# Designing a minibinder for a Micrococcales NUDIX hydrolase

The target is a NUDIX hydrolase from Micrococcales, possibly a single domain of it: MTREESPAQTLETWSPQHAVDRALWSEYVSFAQNADHAFRELSVEQHLTSSAFVFDAELENILLCFHGKGRFWVQFGGHIETSDASLAAAAQREGLEESGLTELTPLLSTPVDLDRHSLSQSFGTCRVHWDVGYAFTADRAASLQVSDESESVAWWPLGGLPEGCVQGLAERIDRVVDTVRKHRSDHVEGRSH

The starting design is a helical minibinder of 63 residues: SLFKKQLEGLSEEDLIKQAVKLYKEYPDNRNQLMDELREVAESDGFNHLQVFMGFEALYDAQQ

The site includes the target's stretch from His67 to Phe72, the region from His117 to His129, and a loop from Gly164 to Gln167. Residues numbered 67 or higher belong to the target, and lower numbers to the binder. All structures and binding effects here are computed, not measured. Each variant is built on the current lead, the best design so far, and compared with it.

## 1. Arginine 38 to asparagine

Arg38, on the binder's second helix, hydrogen-bonds to the backbone of the target's Arg71. Is there any binding penalty from asparagine here?

None; the prediction is a large bonus, and this variant becomes the current lead. Asn38 bonds to the backbone of both Gly70 and Arg71, while Gln50 gains packing and a hydrogen bond at Ser118. A short, neutral amide probably fits this backbone well and avoids placing a positive charge beside Arg71.

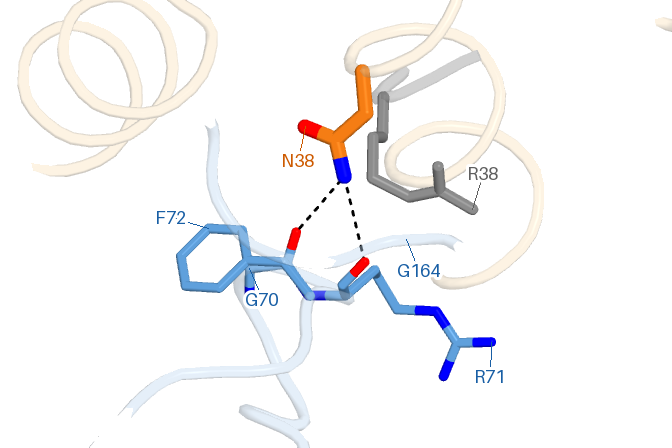
Arginine 38 to asparagine near the target's Gly70, Arg71 and Phe72, with the old side chain gray, the new one orange and target residues blue. Each close-up shows one of several predicted models, with close polar atoms joined by dashes; the description keeps to bonds found in a majority of the models.

## 2. Aspartate 35 to glutamine, phenylalanine 46 to asparagine

Asp35, on the second helix, packs and forms a salt bridge with Arg71. Phe46, in a binder loop, only grazes Gln167. How do these mutations change affinity?

They probably lower it, so the lead stands. Gln35 hardly reaches Arg71, and Asn46 remains marginal. Met53 picks up His117, but Gln50 stops packing on Ser118. The missing salt bridge is a plausible cause, though neither mutation is tested alone.

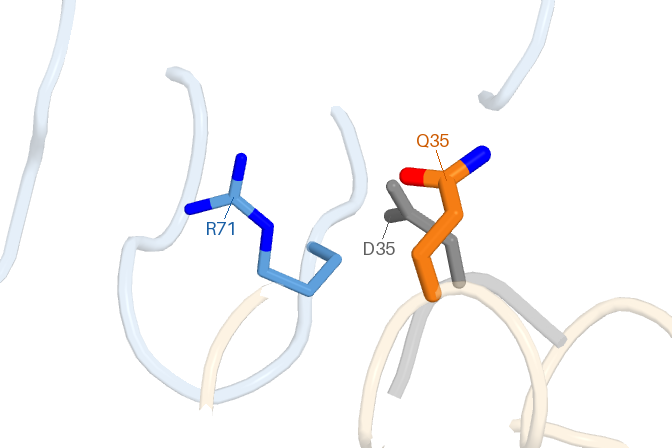
Aspartate 35 to glutamine beside the target's Arg71.

## 3. Glutamine 50 to threonine

Gln50, on the third helix, rests against Ser118 and bonds to its backbone. Claim: threonine here makes a better binder. Agree or disagree?

Disagree; predicted binding is about equal, and glutamine stays. The shorter Thr50 only brushes His117, Ser118 and Leu119, which suggests that the Ser118 contacts contribute little.

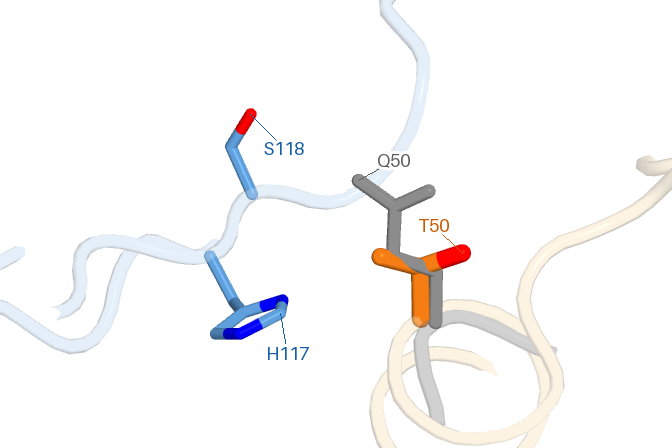
Glutamine 50 to threonine near the target's His117 and Ser118.

## 4. Glutamate 13 to leucine, glutamine 50 to glutamate

Glu13, on the first helix, lies at the fringe of Ser122 and Phe123, and Gln50 still engages Ser118. Is this pair positive, negative or null for affinity?

Positive, in the prediction, and both mutations enter the lead. Leu13 packs against Phe123, a natural match of nonpolar surfaces. Glu50 packs and hydrogen-bonds with His117, whose ring can donate to a carboxylate, and Met53 also meets His117. Either mutation could account for the gain.

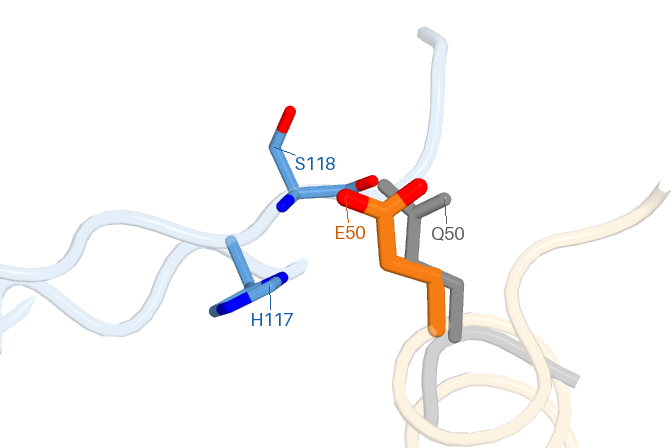
Glutamine 50 to glutamate near the target's His117 and Ser118.

## 5. Histidine 48 to phenylalanine, glutamate 50 to leucine

His48, on the third helix, lies against Val166 and Gln167 and bonds to Gln167 through both side chain and backbone. Glu50 holds His117. How does binding shift, if at all?

It shifts sharply downward in the model, and neither mutation is kept. Phe48 packs on Phe72 and retains only the backbone's bond to Gln167. Leu50 has little contact, and Asn38 loses its bonds to Gly70 and Arg71. Neither new side chain can hydrogen-bond, which likely matters.

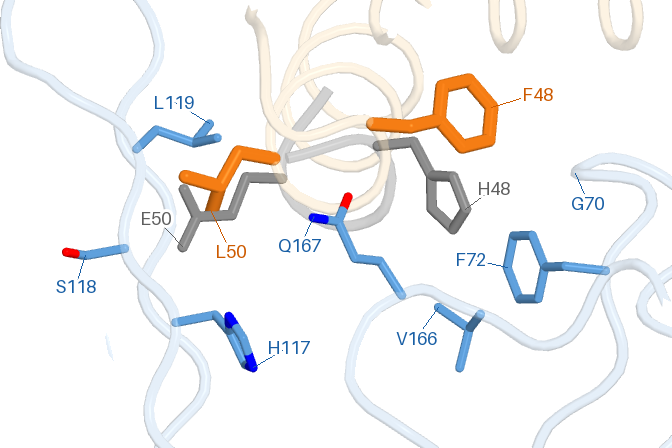
Histidine 48 to phenylalanine and glutamate 50 to leucine, with the target's Phe72, His117, Val166 and Gln167.

## 6. Asparagine 31 to methionine

Asn31, on the second helix, sits against Arg71. Is methionine bad news for binding?

Yes, predicted binding suffers, and asparagine stays. Met31 still meets Arg71, and Leu13 gains Ser122. However, His48 and Leu49 both leave Val166, and His48 loses its bond to the Gln167 backbone. The longer side chain may nudge the binder away from that loop.

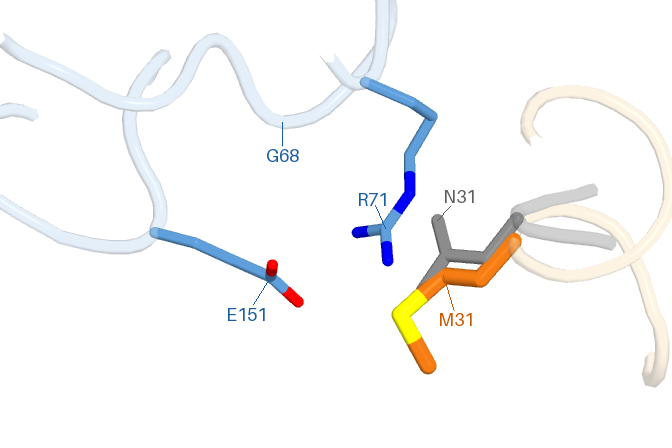
Asparagine 31 to methionine near the target's Gly68, Arg71 and Glu151.

## 7. Histidine 48 to lysine

His48 contacts Val166 and Gln167 in the current lead. Does lysine carry a binding penalty?

No, it brings a predicted bonus and joins the lead. Lys48 packs along Phe72, Val166 and Gln167, bonds to the Cys165 backbone and keeps its own backbone bond to Gln167. The backbones of Asn31 and Phe46 now bond to Arg71 and Gln167 respectively, although Leu49 leaves Val166. Lysine seems to suit because its long carbon chain packs while its amine reaches a backbone carbonyl.

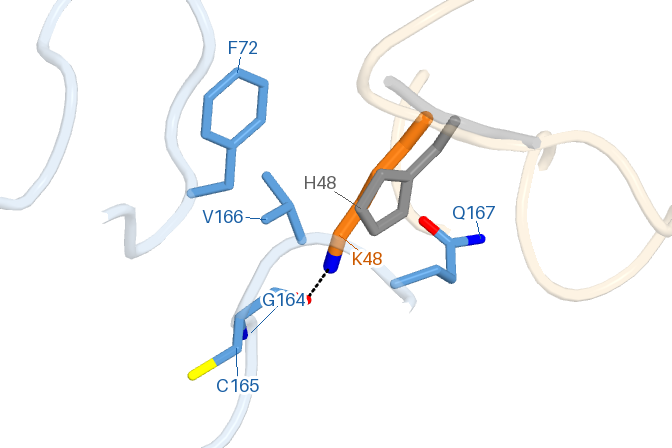
Histidine 48 to lysine among the target's Phe72, Cys165, Val166 and Gln167.

## 8. Phenylalanine 46 to alanine

Phe46 bonds to Gln167 through its backbone. What does removing its ring do to affinity?

It probably lowers it, so phenylalanine stays. Ala46 keeps that bond, while Asn31 loses its bond to Arg71. The local contacts do not explain the drop; the ring may support the binder's own loop.

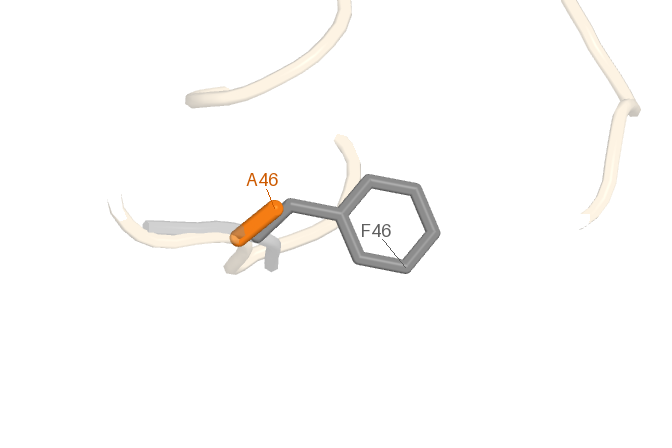
Phenylalanine 46 to alanine, with no target residue near enough to be drawn.

## 9. Asparagine 31 to glutamine, asparagine 47 to serine

Asn31 packs on Arg71 and bonds to it through the binder backbone. Asn47, in the loop, skims His117 and Gln167. Claim: this variant beats the current lead. Agree or disagree?

Disagree; it is predicted to bind far worse and is set aside. Gln31 keeps the packing but loses the bond, and Ser47 only skims Gln167. These small changes hardly explain so large a fall, and either mutation could be responsible.

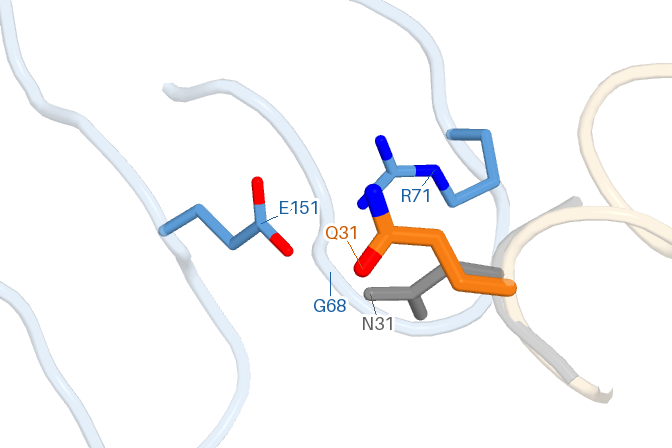
Asparagine 31 to glutamine near the target's Gly68, Arg71 and Glu151.

## 10. Lysine 48 to asparagine

Lys48 spans Phe72, Val166 and Gln167 and bonds to Cys165. Is asparagine positive, negative or null for affinity?

Negative, by prediction, so lysine stays. Asn48 packs on Val166 and bonds to the Gln167 backbone, but misses Phe72 and Cys165. Leu49 regains Val166, while Phe46 loses its bond. Asparagine appears too short to do lysine's job.

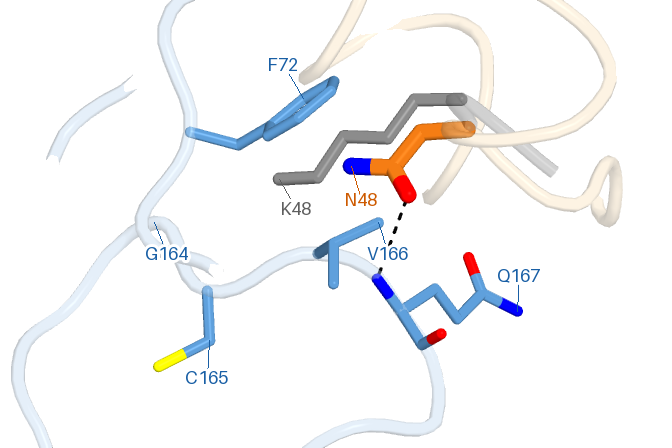
Lysine 48 to asparagine among the target's Phe72, Cys165, Val166 and Gln167.

## 11. Glutamate 12 to arginine

Glu12, on the first helix, scarcely touches Ser120. Which way, if any, does arginine shift binding?

Predicted binding shifts downward, and the lead is unchanged. Arg12 only grazes Leu119 and Ser120, while Lys48 adds a bond to the Gly164 backbone and Leu49 meets Val166. These contacts leave the loss unexplained.

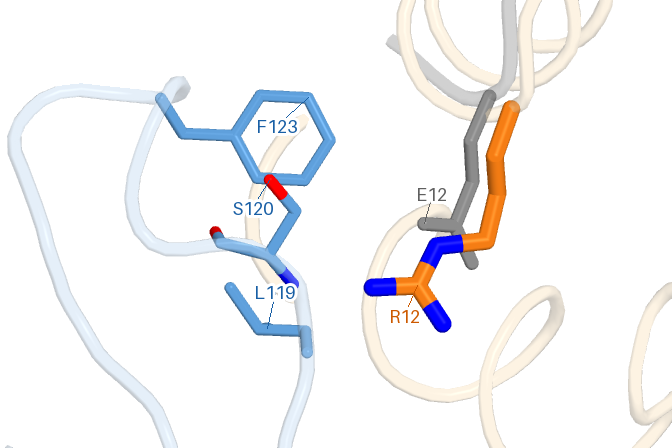
Glutamate 12 to arginine near the target's Leu119, Ser120 and Phe123.

## 12. Asparagine 31 to glutamine, lysine 48 to glutamate

Asn31 engages Arg71, and Lys48 links Phe72 with the Cys165 loop. Does this pair spell trouble for binding?

Yes, modelled binding suffers badly, and both mutations are dropped. Gln31 again loses the backbone bond, and Glu48 is left bonding only to the Gln167 backbone. Asn47, Leu49 and Glu50 find new contacts, but Phe46 loses Gln167 and Met53 loses His117. A carboxylate cannot donate to a carbonyl as lysine does, though Gln31 may share the blame.

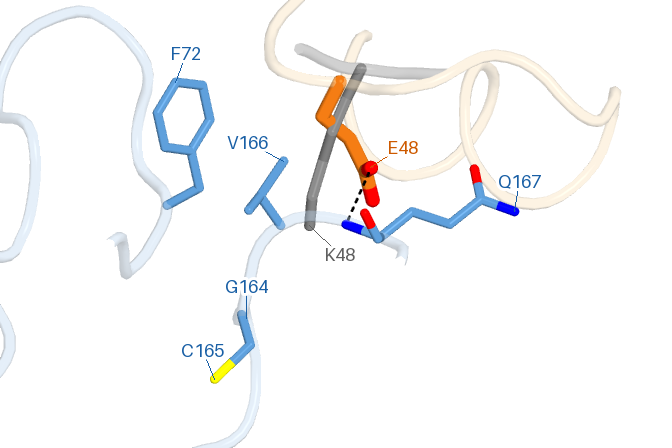
Lysine 48 to glutamate among the target's Phe72, Cys165, Val166 and Gln167.

## 13. Lysine 48 to phenylalanine

Lys48 both packs across Phe72, Val166 and Gln167 and bonds to Cys165. Is there a penalty for phenylalanine alone?

Yes, a large predicted penalty, so lysine remains. Phe48 contacts only Phe72. Leu49 regains Val166, but Phe46 loses its bond and, as in variant 5, Asn38 lets go of Gly70 and Arg71. The rigid ring probably displaces the neighboring hydrogen bonds.

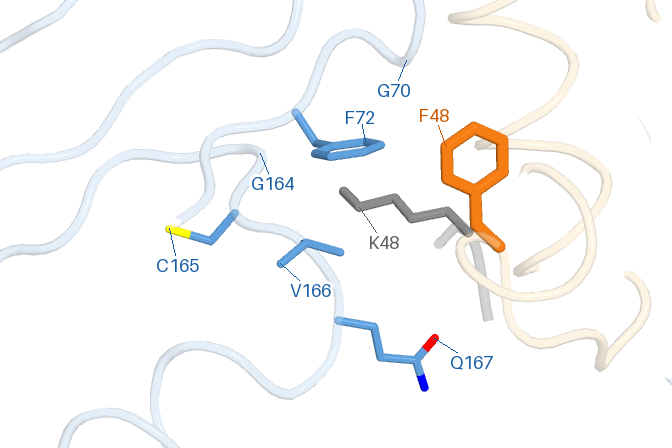
Lysine 48 to phenylalanine near the target's Gly70, Phe72, Val166 and Gln167.

## 14. Leucine 49 to phenylalanine

Leu49, on the third helix, rests on His117. How does phenylalanine change affinity?

It probably lowers it, and leucine is retained. Phe49 touches Phe72 and Val166 as well as His117, so lost contact is not the explanation. The ring may crowd the space.

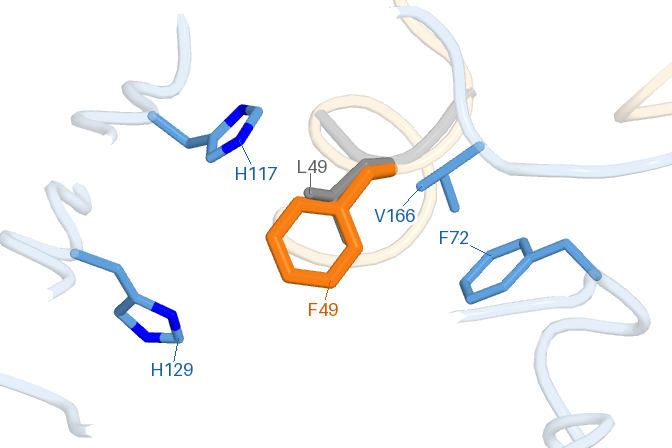
Leucine 49 to phenylalanine among the target's Phe72, His117, His129 and Val166.

## 15. Glutamate 50 to threonine

Glu50 bonds to His117 and packs against it and Ser118. Claim: threonine improves on the current lead. Agree or disagree?

Disagree; it is expected to bind worse, so glutamate stays. Thr50 barely reaches the target, and Asn31 loses its bond to Arg71. Since threonine matches glutamine in variant 3, glutamate's hold on His117 seems worth more than glutamine's on Ser118.

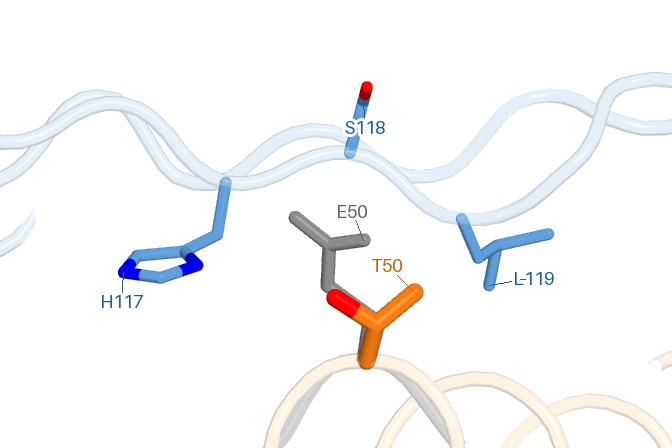
Glutamate 50 to threonine near the target's His117, Ser118 and Leu119.

## 16. Phenylalanine 52 to leucine

Phe52, on the third helix, nestles against His67, Lys69, Gly70 and Phe72. Is leucine positive, negative or null for affinity?

Strongly negative, in the prediction, and phenylalanine is kept. Leu52 loses His67 while retaining the others, and Asn31 loses its bond to Arg71. A broad, flat ring probably fills this surface better than a branched chain.

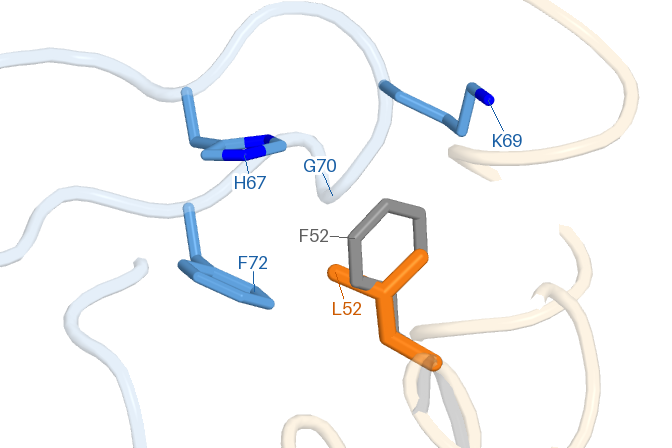
Phenylalanine 52 to leucine against the target's His67, Lys69, Gly70 and Phe72.

## The resulting design

The best design overall is variant 7: SLFKKQLEGLSELDLIKQAVKLYKEYPDNRNQLMDELNEVAESDGFNKLEVFMGFEALYDAQQ

It carries glutamate 13 to leucine, arginine 38 to asparagine, histidine 48 to lysine and glutamine 50 to glutamate. It is predicted to bind far better than the starting design, with a confidently modelled interface.

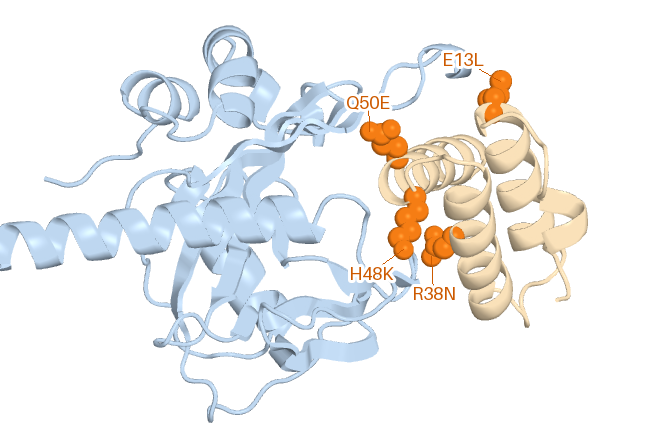
The whole final complex, with the target pale blue, the binder pale orange and side chains that differ from the start as orange spheres.

## What this target wants from a binder

Around the target's Gly70 and Arg71, the predictions favor a short amide at binder position 38 and an aromatic ring at 52. Asn31, Met34 and Asp35 surround Arg71, although the value of the Asp35 salt bridge is not isolated.

At the Cys165 loop, they favor lysine at 48, long enough to pack and donate a hydrogen bond. At His117, they favor glutamate at 50, flanked by Leu49 and Met53. The nonpolar Leu13 and Ile16 cover Phe123, though leucine's own contribution is uncertain.

The predictions argue against phenylalanine at 48 or 49, asparagine at 48, longer side chains at 31, arginine at 12, and trimming the rings at 46 or 52. Extra contacts alone do not guarantee better predicted binding.